# A minibinder against a bacterial single-stranded DNA-binding protein

The target is a bacterial single-stranded DNA-binding protein: MNNITNDCRFLGRLVSDPNLIKTKNDVDLVTFTLAIPEYRKERTGEKKRNVSYFDFEAWDTGATTIAKYSRKGDEIFVHASARPNNWTDKAGRKNYQVKFRVKEFKLFNYHSDDKETGDTQEEEVTQEEFNTV

The starting binder: GSKIIELVINMKDDEDGDEFADKFLEIIKKTPRQAINILSSLVDIAIIEGNFENFIKLAKKGFKKRGMDEQLSFLESVELNQ

The two are predicted to dock like this:
Amino acid sequence: MNNITNDCRFLGRLVSDPNLIKTKNDVDLVTFTLAIPEYRKERTGEKKRNVSYFDFEAWDTGATTIAKYSRKGDEIFVHASARPNNWTDKAGRKNYQVKFRVKEFKLFNYHSDDKETGDTQEEEVTQEEFNTV
Amino acid sequence: GSKIIELVINMKDDEDGDEFADKFLEIIKKTPRQAINILSSLVDIAIIEGNFENFIKLAKKGFKKRGMDEQLSFLESVELNQ
């Protein structure tokens, strides 16, 4: 069952090709950044658009699928958990970063060879059970 | 060339730590926004693979030699929390 505590959803575009990292134990990790536009209308009626950038990681089957089928500029919908990455430097300054661990995703762009493994239905089921680590 | 993950898993001496730090500089240049998050994930890999003590000691030394203060401070913070 999906847990609604710590459940983030994003629709955005990859700012670069995903970065696939493999281990000798076949643990796959992919990292990527999404550009997420936010639109706001000011009191004057002027439209103001900001773009936020968030960092994501995906493990195992999700990592392989995202790396294989996603490229710079592609749109992706992501369900993720927010994971803090906080630390204190030697000057005592506190640094607060957040990364997002992918639970589920949807790919909207198809590239060559997508027909063989481009169906995203398997990925949704697999990704929901994927987050046991 | 050698993948950065293989260095993390098998790090055992100063030469490995130096090579890791050099390769990590390339990551910083290409994806500066993600550098600390990638380093955090490499720490997780070192823990999973059972090489955390070598990795943390030797990577810190490599970063210190290169003036990579943000990365060094991050690893020092991780070490204190273990």

Every structure and outcome here is a computer prediction, with nothing measured in a laboratory.

## The binder's second and fourth helices

Could valine in place of Gln34, proline in place of Ile36, serine in place of Asn37 and tryptophan in place of Phe74 weaken binding?

Result: Yes, the prediction is weaker. Neither the mutant nor its parent, the starting binder, docks reliably, so contacts cannot say why. Proline within helix 2 may disturb the fold.

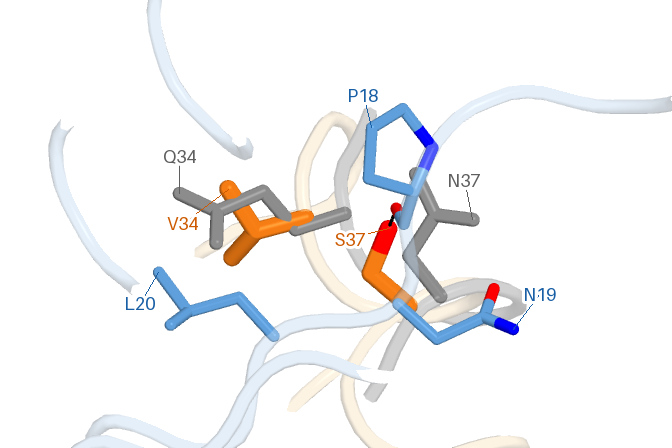
Ser37 and Val34 with target Pro18, Asn19 and Leu20, the parent overlaid on the mutant's pose; old side chains are gray, new ones orange and target residues blue. In every panel, a dashed line is a polar contact in that particular model; the text counts only contacts that most of the models share.

Would a mutant with asparagine in place of Arg33, glycine in place of Glu49 and alanine in place of Ser73 bind more weakly or more strongly?

Result: More weakly, the model suggests. Its placement is uncertain too, though glycine generally loosens a helix.

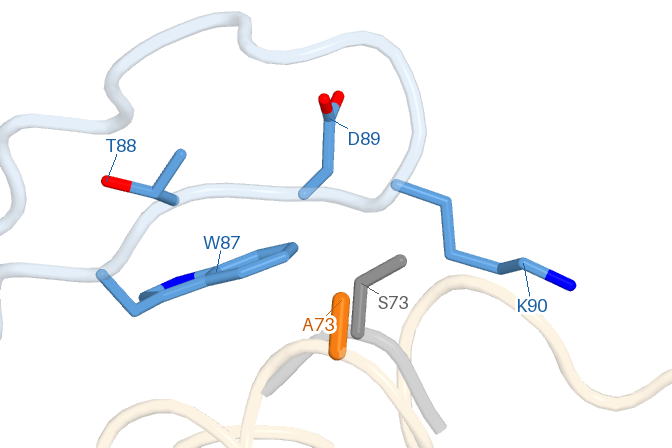
Ala73 with target Trp87, Thr88, Asp89 and Lys90.

Would lysine in place of Arg33 and tryptophan in place of Glu76 help or hurt?

Result: Neither, as computed. The helix 2 swap keeps a positive charge and the helix 4 swap adds an aromatic ring, but no dependable pose emerges.

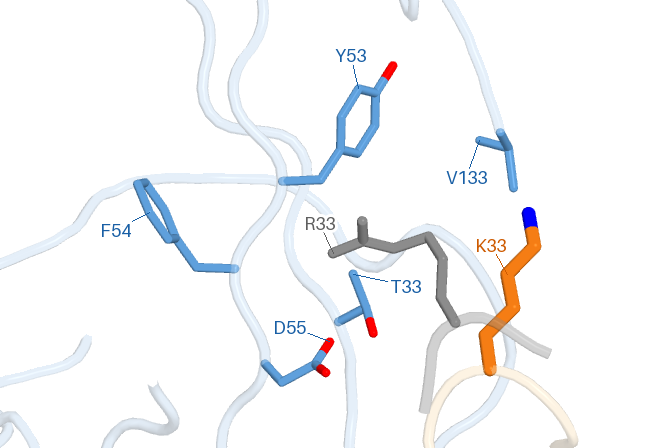
Lys33 with target Thr33, Tyr53, Phe54 and Asp55.

Could tyrosine in place of Phe74 and aspartate in place of Ser77 weaken the interaction?

Result: Unlikely; predicted binding stays similar. Helix 4 becomes more polar without finding a definite site.

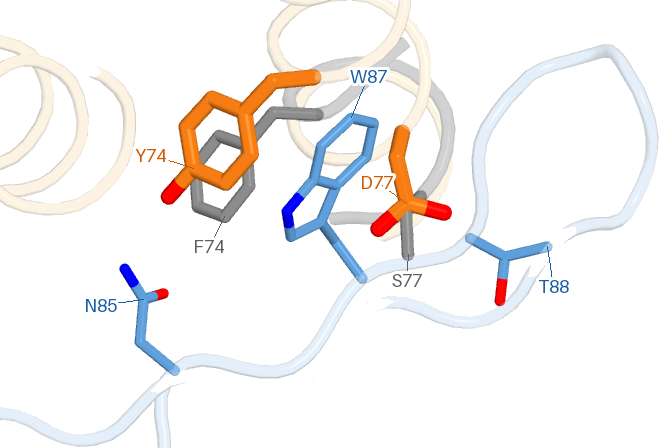
Tyr74 and Asp77 with target Asn85, Trp87 and Thr88.

Would aspartate in place of Asn37, glutamine in place of Glu49 and phenylalanine in place of Glu70 make binding weaker or stronger?

Result: Weaker, by prediction. Charges change on both helices, but there are no trustworthy contacts to explain the loss.

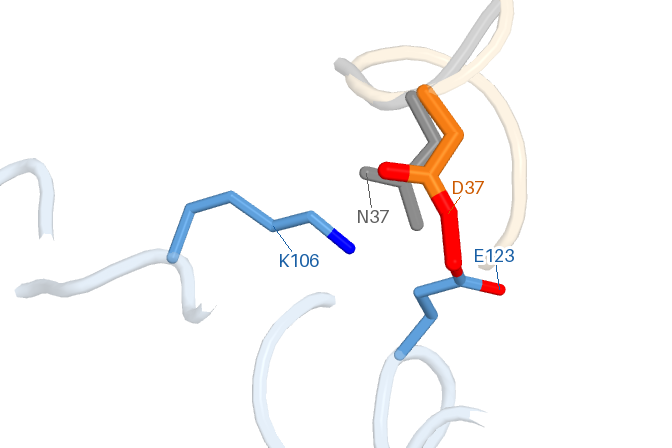
Asp37 with target Lys106 and Glu123, the parent overlaid on the mutant's pose.

Would leucine in place of Gln34 and alanine in place of Ser73 help or hurt?

Result: Neither, in the model. Two helix-friendly, nonpolar side chains leave the docking unresolved.

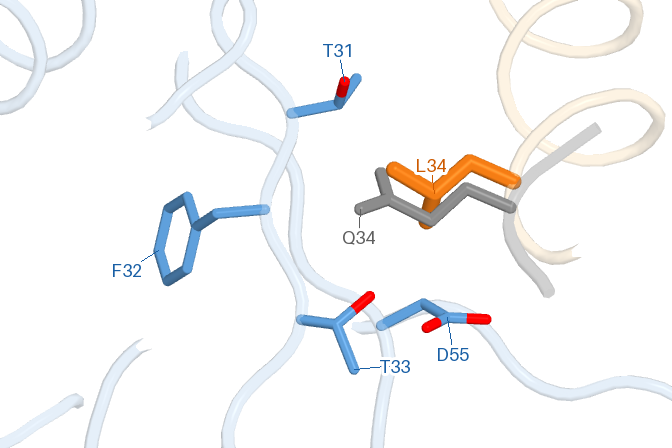
Leu34 with target Thr31, Phe32, Thr33 and Asp55.

Could histidine in place of Asn37, aspartate in place of Ser40, arginine in place of Glu70 and methionine in place of Glu76 weaken binding?

Result: Yes, that is the prediction. With no settled pose, the cause stays unknown.

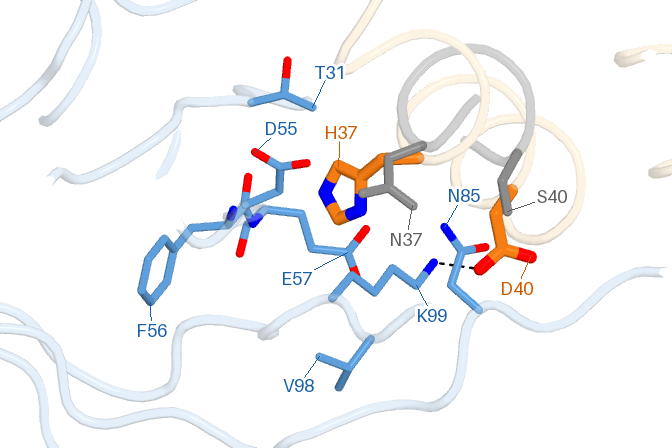
His37 and Asp40 with target Asp55, Glu57, Asn85 and Lys99.

Would a mutant with threonine in place of Ile5, isoleucine in place of Gln34, glutamate in place of Ser40 and glutamine in place of Ser73 bind more weakly or more strongly?

Result: More weakly, as modelled. These swaps span strand 1 and both helices, and again yield no reliable contacts.

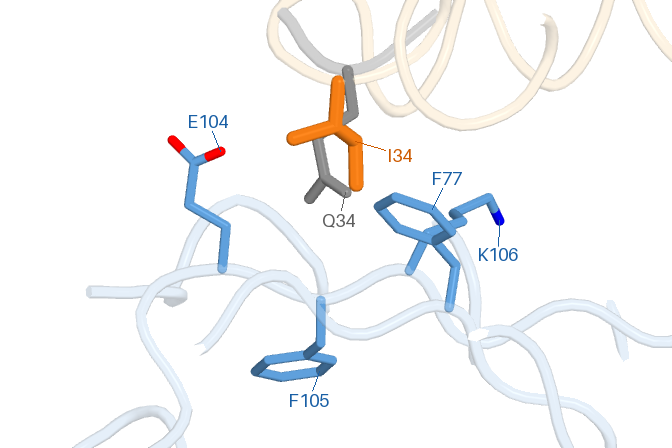
Ile34 with target Phe77, Glu104, Phe105 and Lys106, the parent overlaid on the mutant's pose.

Would threonine in place of Arg33, lysine in place of Asn37, and methionine in place of both Ser73 and Phe74 help or hurt?

Result: They are expected to hurt, for reasons the uncertain docking cannot reveal. The starting binder remains the parent.

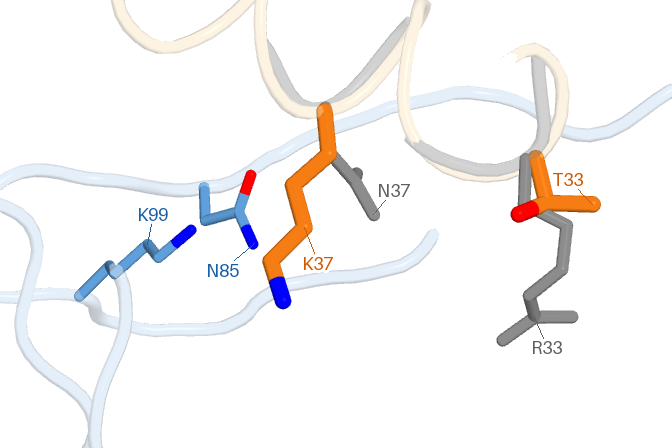
Lys37 and Thr33 with target Asn85 and Lys99, the parent overlaid on the mutant's pose.

## The first strand and the helices beside it

Could tyrosine in place of Ser2, leucine in place of Lys3 and threonine in place of Ile4 weaken the interaction?

Result: Unlikely; predicted binding strengthens, and this mutant becomes the parent. A credible pose appears, with Leu3 and Thr4 in strand 1 grazing target Ile21 and Lys22, while Tyr2, in the preceding loop, has no lasting partner. Removing a positive charge near target Lys22 may help, but such light contacts hardly explain the gain.

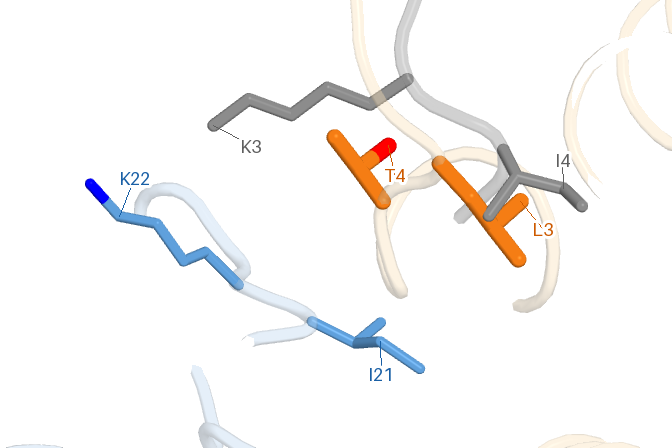
Leu3 and Thr4 with target Ile21 and Lys22.

Would methionine in place of Leu3, glutamate in place of Arg33 and glutamine in place of Glu76 make binding weaker or stronger?

Result: Far weaker, the model says, and the pose dissolves. In the parent, binder Arg33 rests on target Thr33, hydrogen-bonds to the target's Tyr53 backbone and forms a salt bridge with target Asp55. Glutamate would plausibly repel that aspartate. Glutamine also cannot keep Glu76's salt bridge to target Lys90, so blame may be shared.

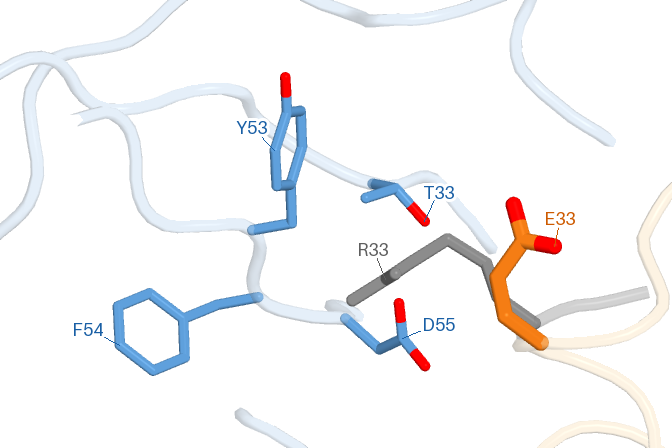
Glu33 with target Thr33, Tyr53, Phe54 and Asp55.

Would tryptophan in place of Leu3, tyrosine in place of Ile5, histidine in place of Ser40 and tyrosine in place of Phe74 help or hurt?

Result: They hurt greatly in the prediction, leaving no reliable pose. The parent's Ile5 lies against target Ile21, Thr23 and Asp28 and pairs backbones with target Lys22. Its Ser40 hydrogen-bonds to target Asn85 and Lys99, and its Phe74 leans on target Trp87. Every replacement is larger, so crowding is a possible cause.

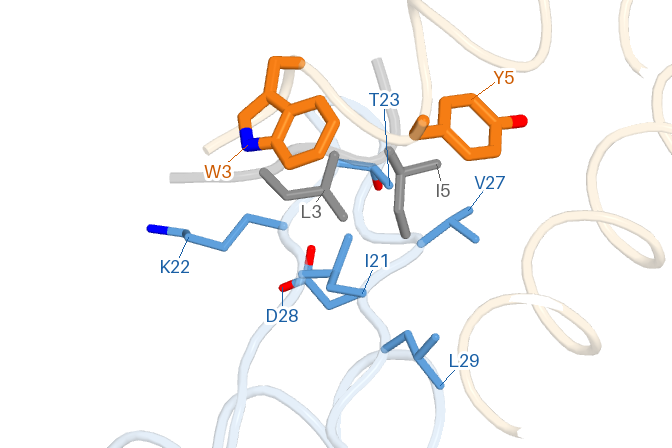
Tyr5 and Trp3 with target Ile21, Lys22, Thr23 and Asp28.

## The face of helix 2

Could leucine in place of Ser40 and valine in place of Ser41 weaken binding?

Result: Yes, predicted binding falls sharply, and docking becomes uncertain. Both parent serines hydrogen-bond to target Lys99, with Ser40 also reaching target Asn85 and Ser41 target Glu57. Hydrocarbon side chains cannot make those bonds and may leave the target's charges covered but unpaired.

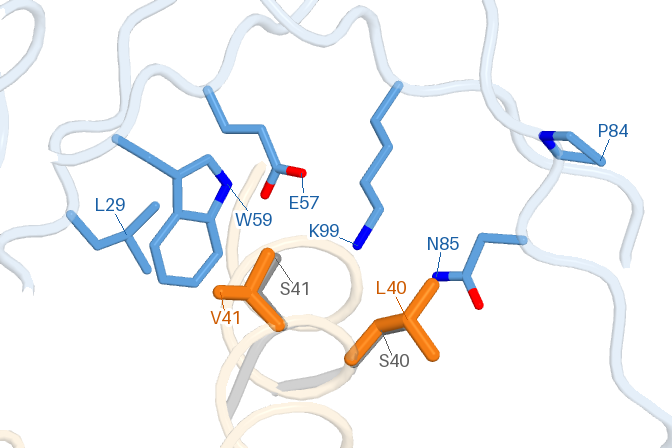
Leu40 and Val41 with target Glu57, Asn85 and Lys99, the mutant overlaid on the parent's pose.

Would a mutant with lysine in place of Arg33, asparagine in place of Gln34 and glycine in place of Ser41 bind more weakly or more strongly?

Result: Much more weakly, as computed, with no stable placement. The parent's Gln34 hydrogen-bonds to target Thr31 and Thr33 and touches target Phe32 and Asp55; the shorter asparagine may fall short. Glycine loses the serine hydroxyl. Lysine at 33 was part of a neutral mutant earlier, but that parent had no defined interface to lose.

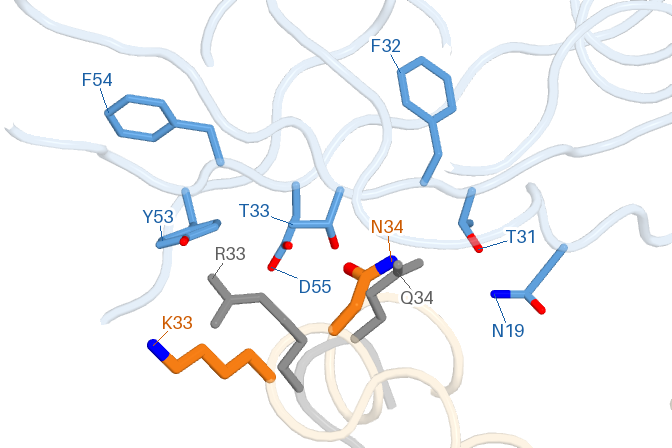
Asn34 and Lys33 with target Thr31, Thr33, Tyr53 and Asp55.

Would threonine in place of Ile38 and valine in place of Ile45 help or hurt?

Result: They help greatly in the model, and both carry forward. Thr38 keeps isoleucine's contact with target Thr31 and adds a hydrogen bond, while Val45 still touches target Trp59. The smaller side chains may let the helix settle: binder Asn37 gains contact with target Asp55, Ser41 with target Leu29, and Leu3 with target Ile21. Binder Ile5 and Ile36 lose target Asp28 and Gln97, respectively.

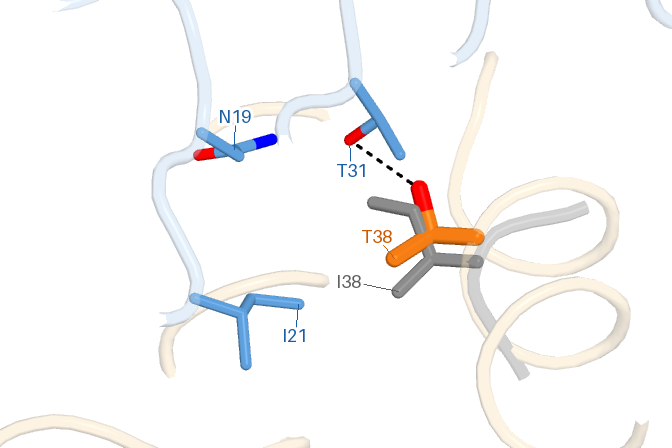
Thr38 with target Asn19, Ile21 and Thr31.

Could valine in place of Arg33, glutamine in place of Ser41, threonine in place of Leu42 and lysine in place of Ser77 weaken the interaction?

Result: Yes, the expected loss is large, and the pose goes with it. In the parent, Arg33 bonds to the backbone of target Tyr53, Ser41 bridges target Glu57 and Lys99, and Leu42 covers target Ile21. Binder Ser77 sits against target Trp87 and bonds to the backbone of target Thr88. Disturbing any of these could be responsible.

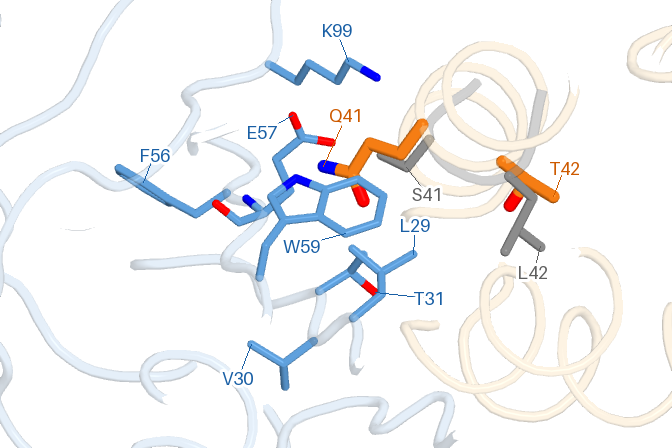
Gln41 and Thr42 with target Leu29, Glu57, Trp59 and Lys99, the mutant overlaid on the parent's pose.

Would isoleucine in place of Thr38 and lysine in place of Glu76 make binding weaker or stronger?

Result: Far weaker, by prediction. Isoleucine still touches target Thr31 but loses the hydrogen bond, and Lys76 gives up glutamate's faint contact with the positive target Lys90. Binder Leu3 and Glu6 lose target Ile21 and Thr23, respectively, though Tyr2 gains target Lys22. The reversal supports threonine at 38, without separating it from the charge swap.

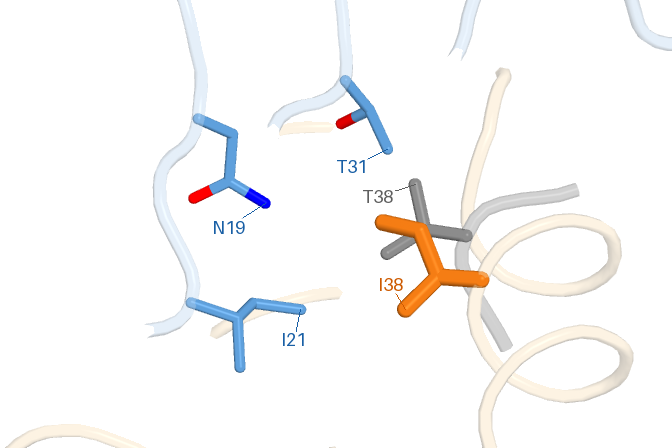
Ile38 with target Asn19, Ile21 and Thr31.

Would valine in place of Ser41 and methionine in place of both Ile48 and Leu72 help or hurt?

Result: They are predicted to hurt greatly. Val41 touches target Leu29 and Glu57 but loses serine's hydrogen bonds to target Glu57 and Lys99. Binder position 48 has no steady partner either way, and Met72 only brushes target Lys90, which leucine rested against. The missing hydroxyl is the likeliest cause, though never tested alone.

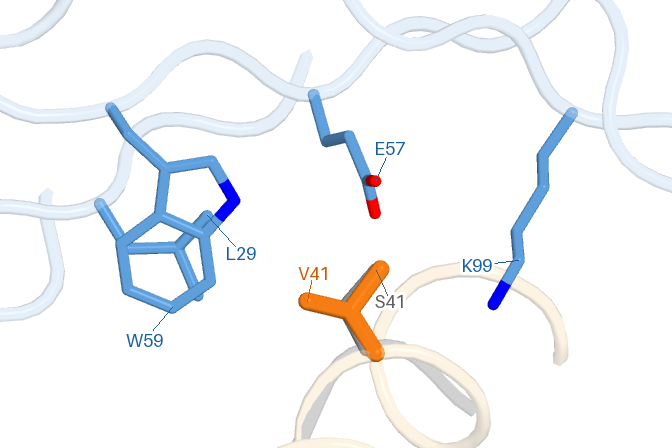
Val41 with target Leu29, Glu57, Trp59 and Lys99.

## The strand edge and its surroundings

Could valine in place of Leu7, proline in place of Met11, leucine in place of Ile27 and phenylalanine in place of Leu58 weaken binding?

Result: Unlikely; modelled binding is far stronger, and all four swaps stay. Leu7 had no steady partner, whereas Val7 lies against target Ile21 and Thr23 and pairs backbones with target Lys22. Valine favors strands, which may help the alignment. In helix 1, Leu27 packs against target Ile21, which isoleucine only grazed.

Binder Tyr2 gains target Pro18, Leu20 and Ala67, while Leu3 loses target Ile21, and Ile5 and Glu6 lose their packing and hydrogen bond, respectively, with target Thr23. The strand seems to shift. Pro11 and Phe58 make no steady target contact but could contribute through the fold.

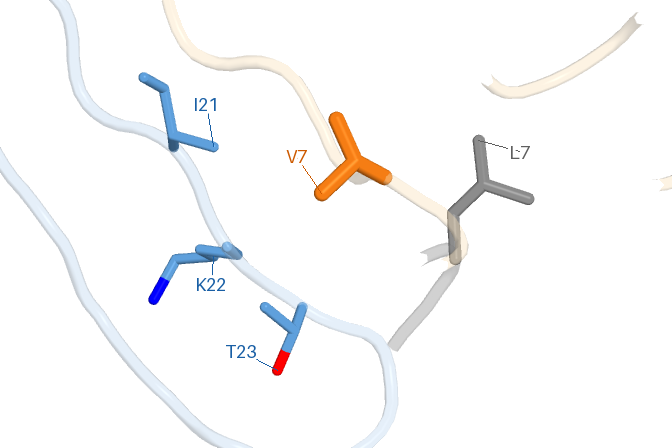
Val7 with target Ile21, Lys22 and Thr23.

## What the target wants

That last mutant is the best overall, with a confident interface and predicted binding far above the starting binder's: GYLTIEVVINPKDDEDGDEFADKFLELIKKTPRQAINTLSSLVDVAIIEGNFENFIKFAKKGFKKRGMDEQLSFLESVELNQ

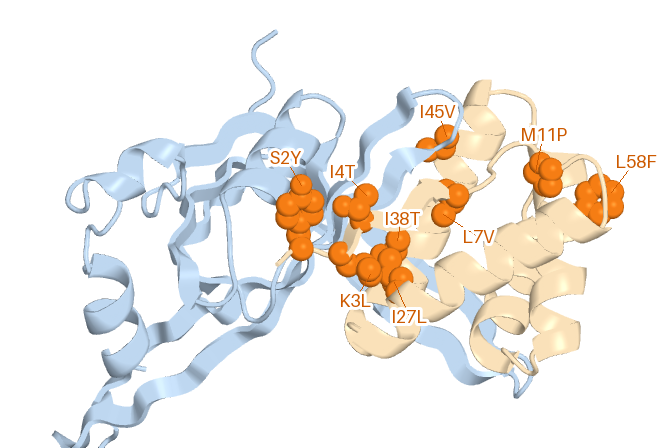
The whole final complex, with the target pale blue, the binder pale orange and side chains that differ from the start as orange spheres.

The predictions favor a binder strand that pairs with the target's strand edge. Binder Leu3, Ile5 and Val7 make backbone hydrogen bonds to target Pro18, Leu20 and Lys22. Moderate hydrophobic side chains at binder positions 5, 7 and 27 cover target Ile21, and Tyr2 lies against target Pro18, Leu20, Ala67 and Lys68.

Along helix 2, they favor polar side chains of matching length. Binder Arg33 pairs with target Asp55, Gln34 bonds to target Asn19, Thr31 and Thr33, and Asn37 to target Asp55 and Asn85. Small hydroxyl side chains at 40 and 41 serve target Asn85, Glu57 and Lys99. Compact Thr38 and Val45 fit target Thr31 and Trp59, although Thr38's hydrogen bond is absent from the final model. On helix 4, Phe74 and Ser77 meet target Trp87, and acidic Asp69 pairs with target Lys90.

The predictions disfavor mutants that replace either serine at 40 or 41, remove the positive charge at 33, restore isoleucine at 38, put bulky aromatics at 3 and 5, or place lysine at 76. Since every mutant combines swaps, each single-position preference remains an inference.